Client: The target is a DUF86 domain-containing protein from Actinomycetota, and the site is mostly helical.

Target sequence: MDRKIAKELLHIQGWLERADEIARDGQDTYNRDGLRQEAGDSVMMKIGEAANRFSRLGFVAPERVDWADAVANRNWLIHQYDEIDRELTWTTLVRDLPEWRDALSITFADATAELDET

Starting nanobody: DVQLVESGGGLVQPGGSLRLSCAASGFTISDYKMGWFRQAPGKEREFIGTIYPSDGSTWYAVSEKGRFTISRDNSKNTLYLQMNSLRPEDTAVYYCARLPSFGAHAPLGYWGQGTLVTVSS

Here is the predicted structure of the unmutated complex.
């Protein structure tokens, strides 16, 4: 694994862990808290930007992960901000992102091993 | 080719029940996040709920308040929406969709042509 790709993967891992923190106090809290909503959007957009780089590099995602899906979500958040459905962003935070974290678990372990080889 | 075909729509009286079907071809329905949406005349498409590939668990929009149930039959490659306690405001074209694994603002999703549900006395 390329060390530059490994570092970017560990950024994604950290952002996925941040999503758990953002959602921790439940949907009612998320719906009432614009700061949590913006933090969630930022996490999703950062993951989308990293996914875009992986797509351009031809780095193949494991099954159940598609880099293009995260890129499309980022583009929606940036360009359609007046039409953001907070039921959908909540579902993304509490279901899609944990599913991605699990699907990438081996990939994250490989990235950690690459960076520990010095 | 990916194809989704909704059926089961029609005219139903207020308080009634209806089950919609979505027959999928070109892919295995249990491998993908699937969802139901609806669009009333002159309004934007509204999220109803999703079913997840990993464990088959479901998630519903708060506005549905337990009246709708999503299920699937993997042997028939078919998604279902059970609708109970129907009201005139449930009148809409109902769509099933194959959703992306990340988000559901679905520019990359695949949609059926929809089935019309009319709730009127």
């Amino acid at each position: 694994m390329d060390r530059k790709i490994a570092k970017e993967l560990l950024h994604i891992q950290g952002w996925l862990e941040r999503a758990d923190e953002i959602a921790r106090d439940g949907q009612d809290t998320y719906n009432r808290d614009g700061l949590r909503q913006e933090a969630g959007d930022s996490v999703m957009m950062k993951i989308g930007e990293a996914a875009n780089r992986f797509s351009r590099l031809g780095f193949v995602a494991p099954e159940r992960v598609d880099w293009a899906d995260a890129v499309a979500n980022r583009n929606w958040l940036i360009h359609q901000y007046d039409e953001i459905d907070r039921e959908l962003t909540w579902t993304t935070l509490v279901r899609d992102l944990p599913e991605w974290r699990d699907a990438l678990s081996i990939t994250f372990a490989d990235a950690t091993a690459e960076l520990d080889e010095t | 080719d990916v194809q989704l075909v909704e059926s089961g729509g029609g005219l139903v009286q207020p308080g009634g029940s209806l089950r919609l079907s979505c027959a999928a071809s070109g892919f295995t329905i249990s491998d993908y996040k699937m969802g139901w949406f609806r669009q009333a005349p002159g309004k934007e498409r509204e999220f109803i709920g999703t079913i997840y590939p990993s464990d088959g668990s479901t998630w519903y929009a708060v506005s549905e308040k337990g009246r709708f149930t999503i299920s699937r039959d993997n042997s028939k490659n078919t998604l279902y929406l059970q609708m109970n306690s129907l009201r005139p405001e449930d009148t809409a074209v109902y769509y099933c969709a194959r959703l992306p694994s990340f988000g559901a603002h679905a520019p990359l999703g695949y949609w059926g042509q929809g089935t019309l549900v009319t709730v009127s006395s």

Consultant: Every structure and binding change here is computed, not measured. Numbering runs sequentially along each chain, without an antibody scheme. Each mutant is compared with the parent sequence, the best binder so far.

Client: Binder Trp59, in CDR2, touches target Trp90, Thr91 and Val94 and hydrogen-bonds to Thr91. What does Trp59 to Leu do to the strength of the complex?

Consultant: It is predicted to strengthen it, so the substitution is kept. Leucine rests against target Thr91 and Arg95 without the hydrogen bond. A smaller hydrophobic side chain may fit this helix more comfortably.

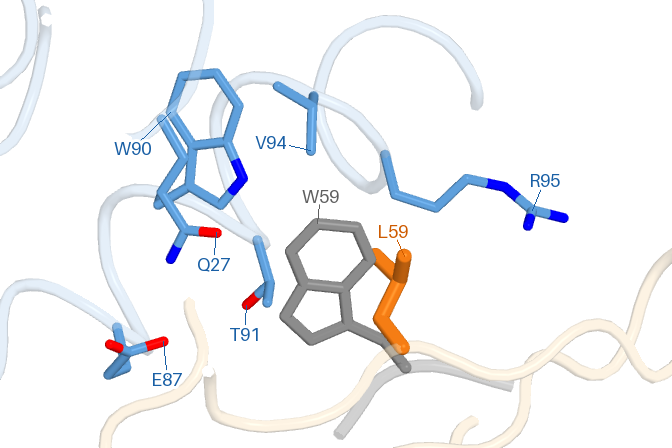
Trp59 to Leu, with the old side chain gray, the new one orange, and target residues including Trp90, Thr91 and Arg95 blue. Here and below, any dashes link polar atoms that lie close in one sampled model; the text goes by what most predictions agree on, which may be fewer bonds.

Client: Binder Leu108, in CDR3, contacts target Ala72. Does Leu108 to Ile enhance binding?

Consultant: No, predicted binding is essentially unaltered, and the parent sequence stays. Isoleucine makes no lasting target contact, suggesting that this one contributes little.

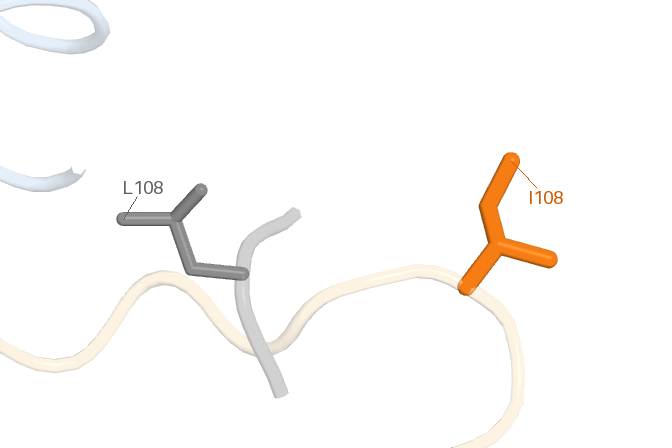
Leu108 to Ile, with the old binder overlaid on the new pose and no target residue near enough to draw.

Client: In CDR3, Ser101 hydrogen-bonds to target Asp69 and Trp100. Tell me if Ser101 to Lys compromises binding.

Consultant: It doesn't; predicted binding strengthens, and Lys101 is carried forward. Lysine only grazes target Arg64, Asp69 and Asp96, while the binder framework gains backbone hydrogen bonds to target Gln27 and Asp85. Positive charge may suit this largely acidic neighborhood.

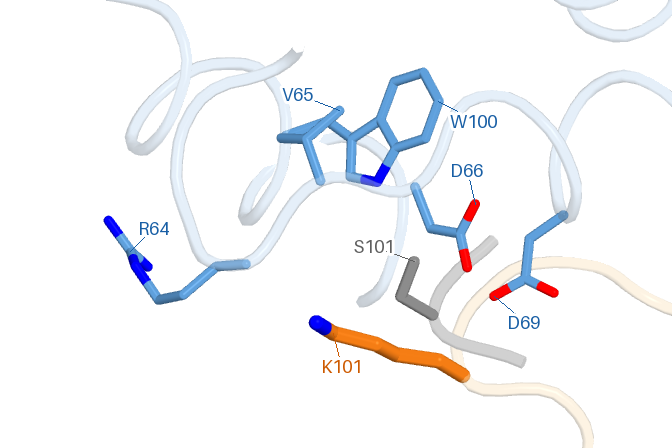
Ser101 to Lys, near target Arg64, Asp66, Asp69 and Trp100.

Client: Weaker or stronger: the binder with Lys101 to Gly, removing that lightly contacting side chain?

Consultant: Weaker, as modelled, so lysine stays. Glycine forms a backbone hydrogen bond to target Asp69, as serine does. Both trail lysine, suggesting that its charge or length matters more than that bond.

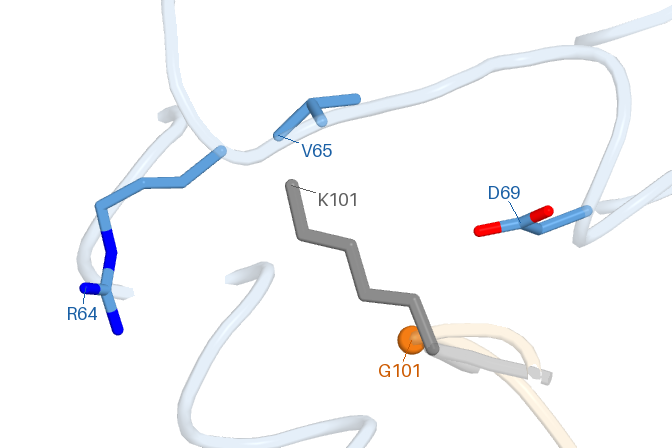
Lys101 to Gly, near target Arg64, Val65 and Asp69.

Client: In CDR2, Asp55 forms a salt bridge with target Arg95. True or false: Asp55 to Asn changes binding very little.

Consultant: False; predicted binding deteriorates sharply. Asparagine is similar in size but neutral, and only brushes Arg95, which points to the negative charge as the useful feature.

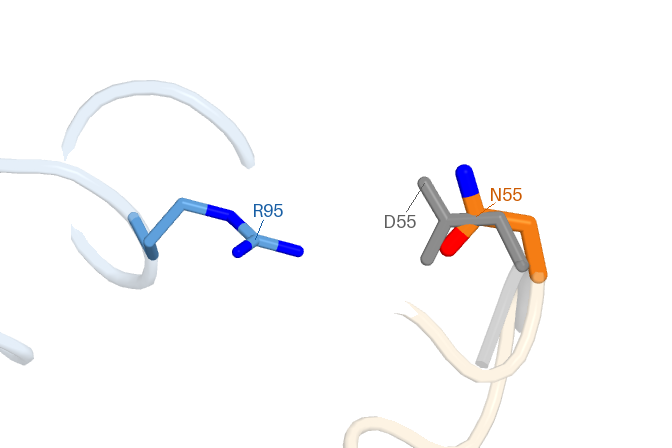
Asp55 to Asn, beside target Arg95.

Client: What does Asp55 to Gly, at the same salt bridge, do to the complex?

Consultant: It greatly weakens it in the prediction. Glycine has no stable target contact. Both neutral replacements probably suffer from losing the charge pair, and Asp55 stays.

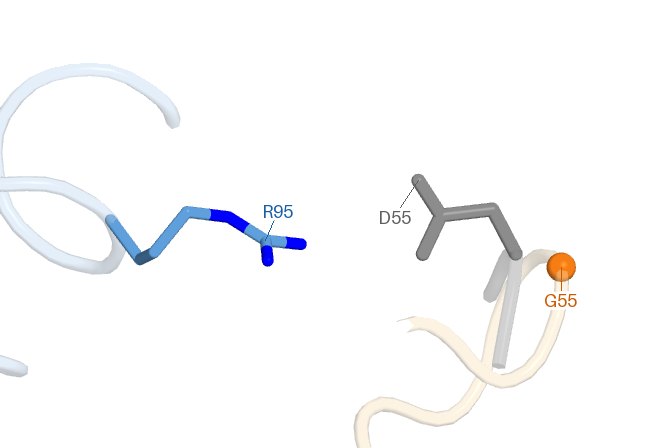
Asp55 to Gly, beside target Arg95.

Client: In CDR3, Ala104 touches target Leu88 and Thr89, with a backbone hydrogen bond to Asn73. Does Ala104 to Val enhance binding?

Consultant: No, expected binding is about the same, so alanine remains. Valine keeps those interactions and adds target Met44, Leu77 and Thr92, but binder Phe37 loses target Leu88. The gains and loss may offset each other.

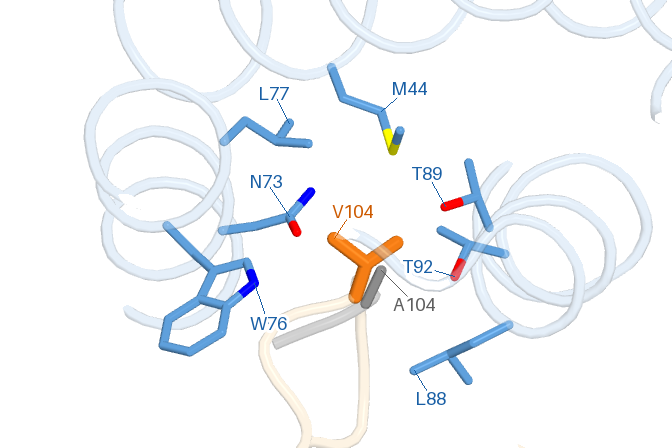
Ala104 to Val, among target Met44, Asn73, Leu77, Leu88 and Thr89.

Client: Also in CDR3, Phe102 nestles among target Asp69, Ala70, Asp96, Leu97 and Trp100. Tell me if Phe102 to Ile compromises binding.

Consultant: Yes, modelled binding is compromised. Isoleucine gains target Asn73 but loses Leu97, and the framework's bonds to target Gln27 and Asp85 disappear. The longer, flat ring probably fills this pocket better.

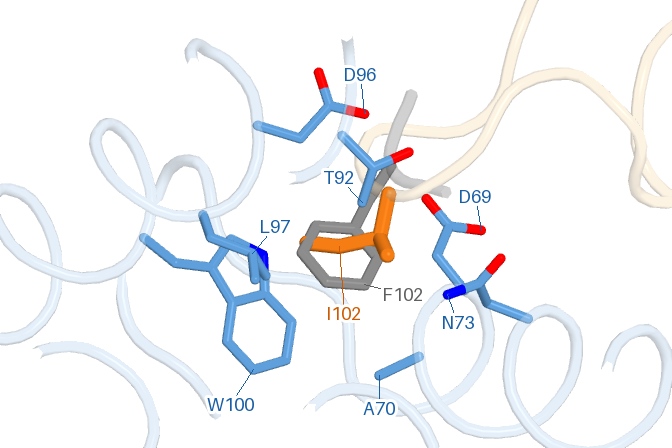
Phe102 to Ile, among target Asp69, Ala70, Leu97 and Trp100.

Client: In CDR1, Lys33 forms a salt bridge with target Asp96. Weaker or stronger: the binder with Lys33 to Phe, plus Phe102 to Leu in the pocket?

Consultant: Much weaker, by prediction. Phe33 leans on target Arg95, while Leu102 still reaches target Leu97 and Trp100. The binder's salt bridges from positions 33 and 55 vanish, as does its Tyr52 hydrogen bond to target Asp96. Disrupting that polar network plausibly hurts, but neither substitution can be blamed alone.

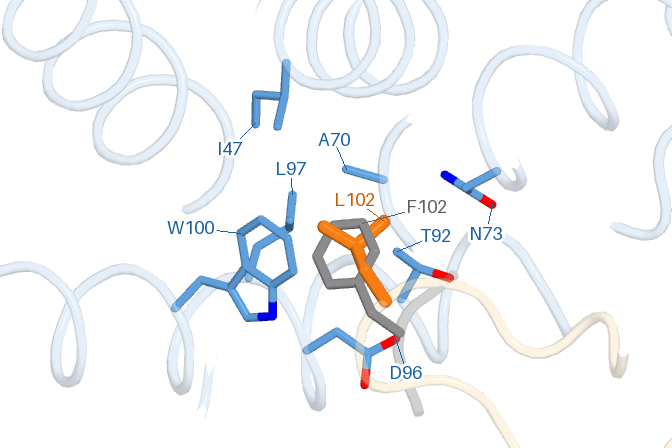
Phe102 to Leu, among target Ala70, Asn73, Leu97 and Trp100.

Client: True or false: Lys33 to Arg, at that bridge to target Asp96, changes binding very little.

Consultant: False; computed binding deteriorates. Arginine keeps the bridge and adds a hydrogen bond to target Thr91. However, binder Gly103 loses its backbone bond to target Asp96, and binder Ala104 loses target Leu88 and Thr89. The bulkier group may displace CDR3.

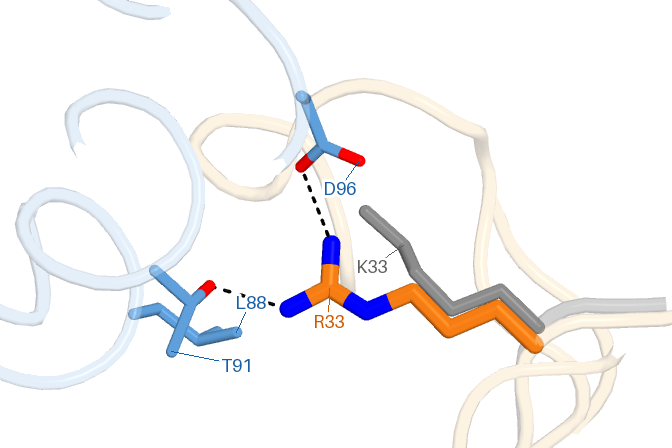
Lys33 to Arg, near target Leu88, Thr91 and Asp96.

Client: What does Phe102 to Gly, removing the ring beside target Leu97 and Trp100, do to the complex?

Consultant: It is expected to weaken it. Glycine offers only a backbone hydrogen bond to target Asp96, presumably leaving the pocket unfilled. The parent sequence keeps Lys33 and Phe102.

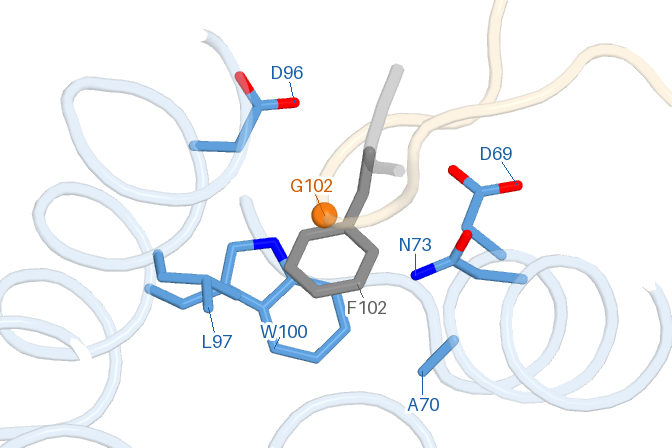
Phe102 to Gly, among target Asp96, Leu97 and Trp100.

Client: Ser30, in CDR1, has no regular target contact, while Ser57, in CDR2, hydrogen-bonds to target Arg95. Does Ser30 to Arg with Ser57 to Trp enhance binding?

Consultant: Yes, it enhances predicted binding, and both enter the parent sequence. Trp57 lies against target Arg95, while Arg30 finds no consistent partner. Binder Tyr52, Leu59 and Val62 gain contacts with target Asp96, Trp90 and Asp28, respectively. Aromatic rings often pair well with arginine, which may help, but neither substitution is tested alone.

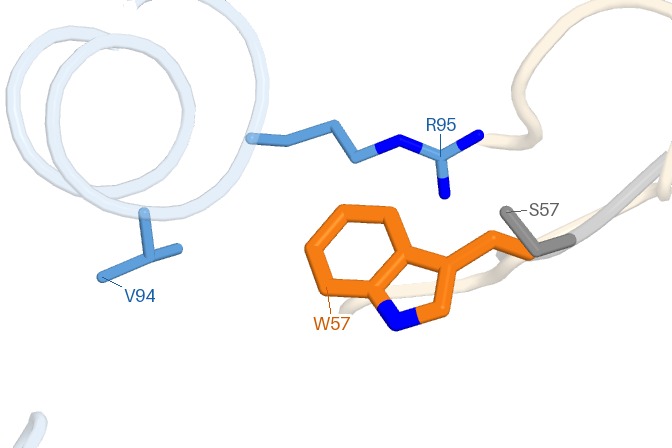
Ser57 to Trp, beside target Val94 and Arg95.

Client: Binder Trp57 now touches target Arg95, and CDR3's Gly103 bonds through its backbone to target Asp96. Tell me if Trp57 to Asp with Gly103 to His compromises binding.

Consultant: Yes, severely, according to the prediction. Asp57 forms a salt bridge with target Arg95. His103 touches target Leu88 but lacks the backbone bond, and binder Ala104 loses its hold on target Asn73 and Leu88. Crowding in CDR3 or loss of the tryptophan ring could each be responsible.

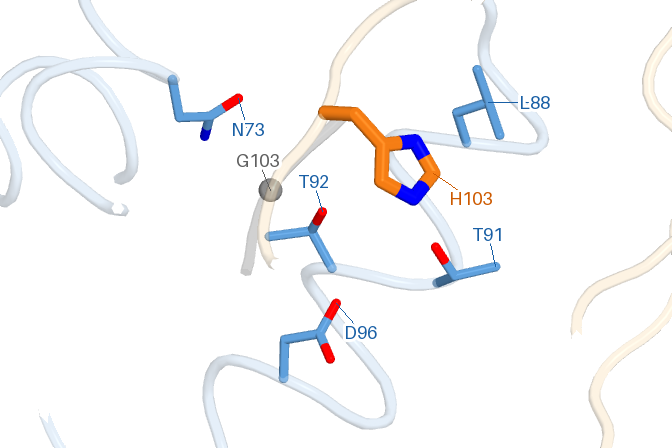
Gly103 to His, near target Asn73, Leu88 and Asp96.

Client: In CDR2, Tyr52 contacts target Arg95 and hydrogen-bonds to Asp96, while binder Leu59 touches target Gln27, Trp90 and Thr91. Weaker or stronger: the binder with Tyr52 to Thr and Leu59 to Ala?

Consultant: Far weaker, as computed. Thr52 scarcely reaches target Arg95, and Ala59 only skims target Thr91. Both seem too short, though their separate costs are unknown.

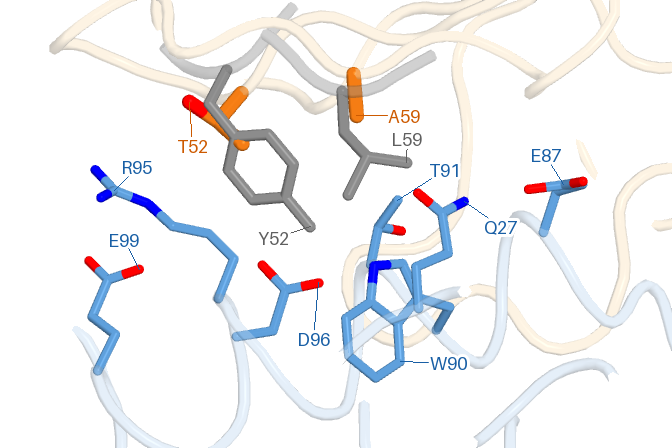
Tyr52 to Thr and Leu59 to Ala, near target Trp90, Thr91, Arg95 and Asp96.

Client: True or false: Phe102 to Val, in the pocket lined by target Ala70, Leu97 and Trp100, changes binding very little.

Consultant: False; modelled binding deteriorates greatly. Valine touches target Asp69, Asn73 and Trp100 but misses Ala70, Asp96 and Leu97. Hydrophobicity apparently cannot replace the ring's size and shape.

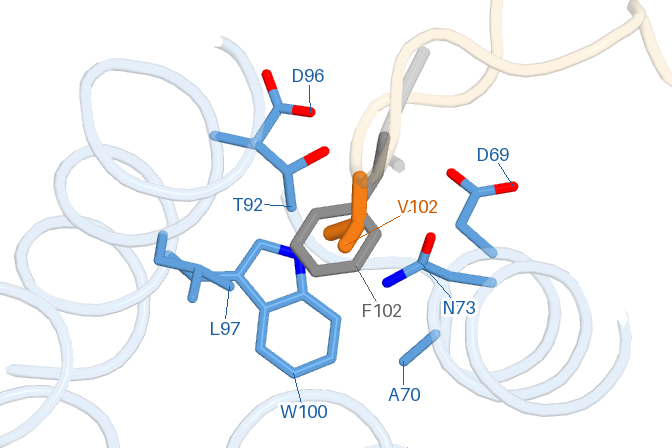
Phe102 to Val, among target Asp69, Asn73, Leu97 and Trp100.

Client: Binder Leu59 still meets target Gln27, Trp90 and Thr91. What does Leu59 to Trp do to the complex?

Consultant: It weakens predicted binding, so leucine stays. Tryptophan touches the same residues, but binder Tyr60 loses its backbone bond to target Gln27, and binder Val62 loses target Gln27 and Asp28. The larger ring may push the neighboring framework away.

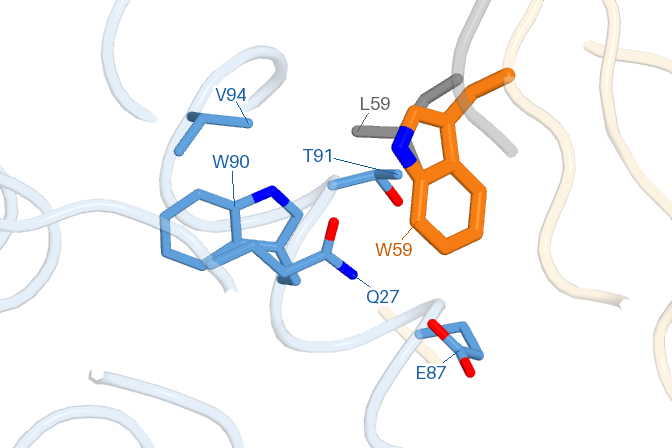
Leu59 to Trp, near target Gln27, Trp90 and Thr91.

Client: Which design comes out best overall?

Consultant: The one carrying Ser30 to Arg, Ser57 to Trp, Trp59 to Leu and Ser101 to Lys. Its predicted binding is far better than the start's, and its interface is modelled with confidence.

Final sequence: DVQLVESGGGLVQPGGSLRLSCAASGFTIRDYKMGWFRQAPGKEREFIGTIYPSDGWTLYAVSEKGRFTISRDNSKNTLYLQMNSLRPEDTAVYYCARLPKFGAHAPLGYWGQGTLVTVSS

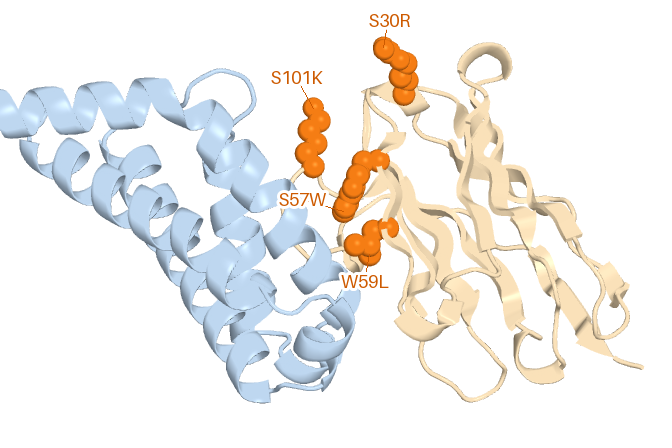
The whole final complex, target pale blue and binder pale orange, with side chains that differ from the start as orange spheres.

Client: What does this target want from a binder?

Consultant: The predictions favor complementary charges, with binder Lys33 facing target Asp96 and binder Asp55 facing target Arg95. Binder Tyr52 and Trp57 add aromatic contacts there, although their support comes only from paired substitutions. In CDR3, they favor Phe102 against target Leu97 and Trp100, lysine at binder position 101, and possibly a compact Gly103. Medium-sized leucine suits binder position 59.

They disfavor neutralizing binder Asp55, enlarging Lys33 or Leu59, and replacing Phe102 with smaller nonaromatic residues. Conservative substitutions at binder positions 104 and 108 change little, and extra contacts alone do not ensure stronger predicted binding.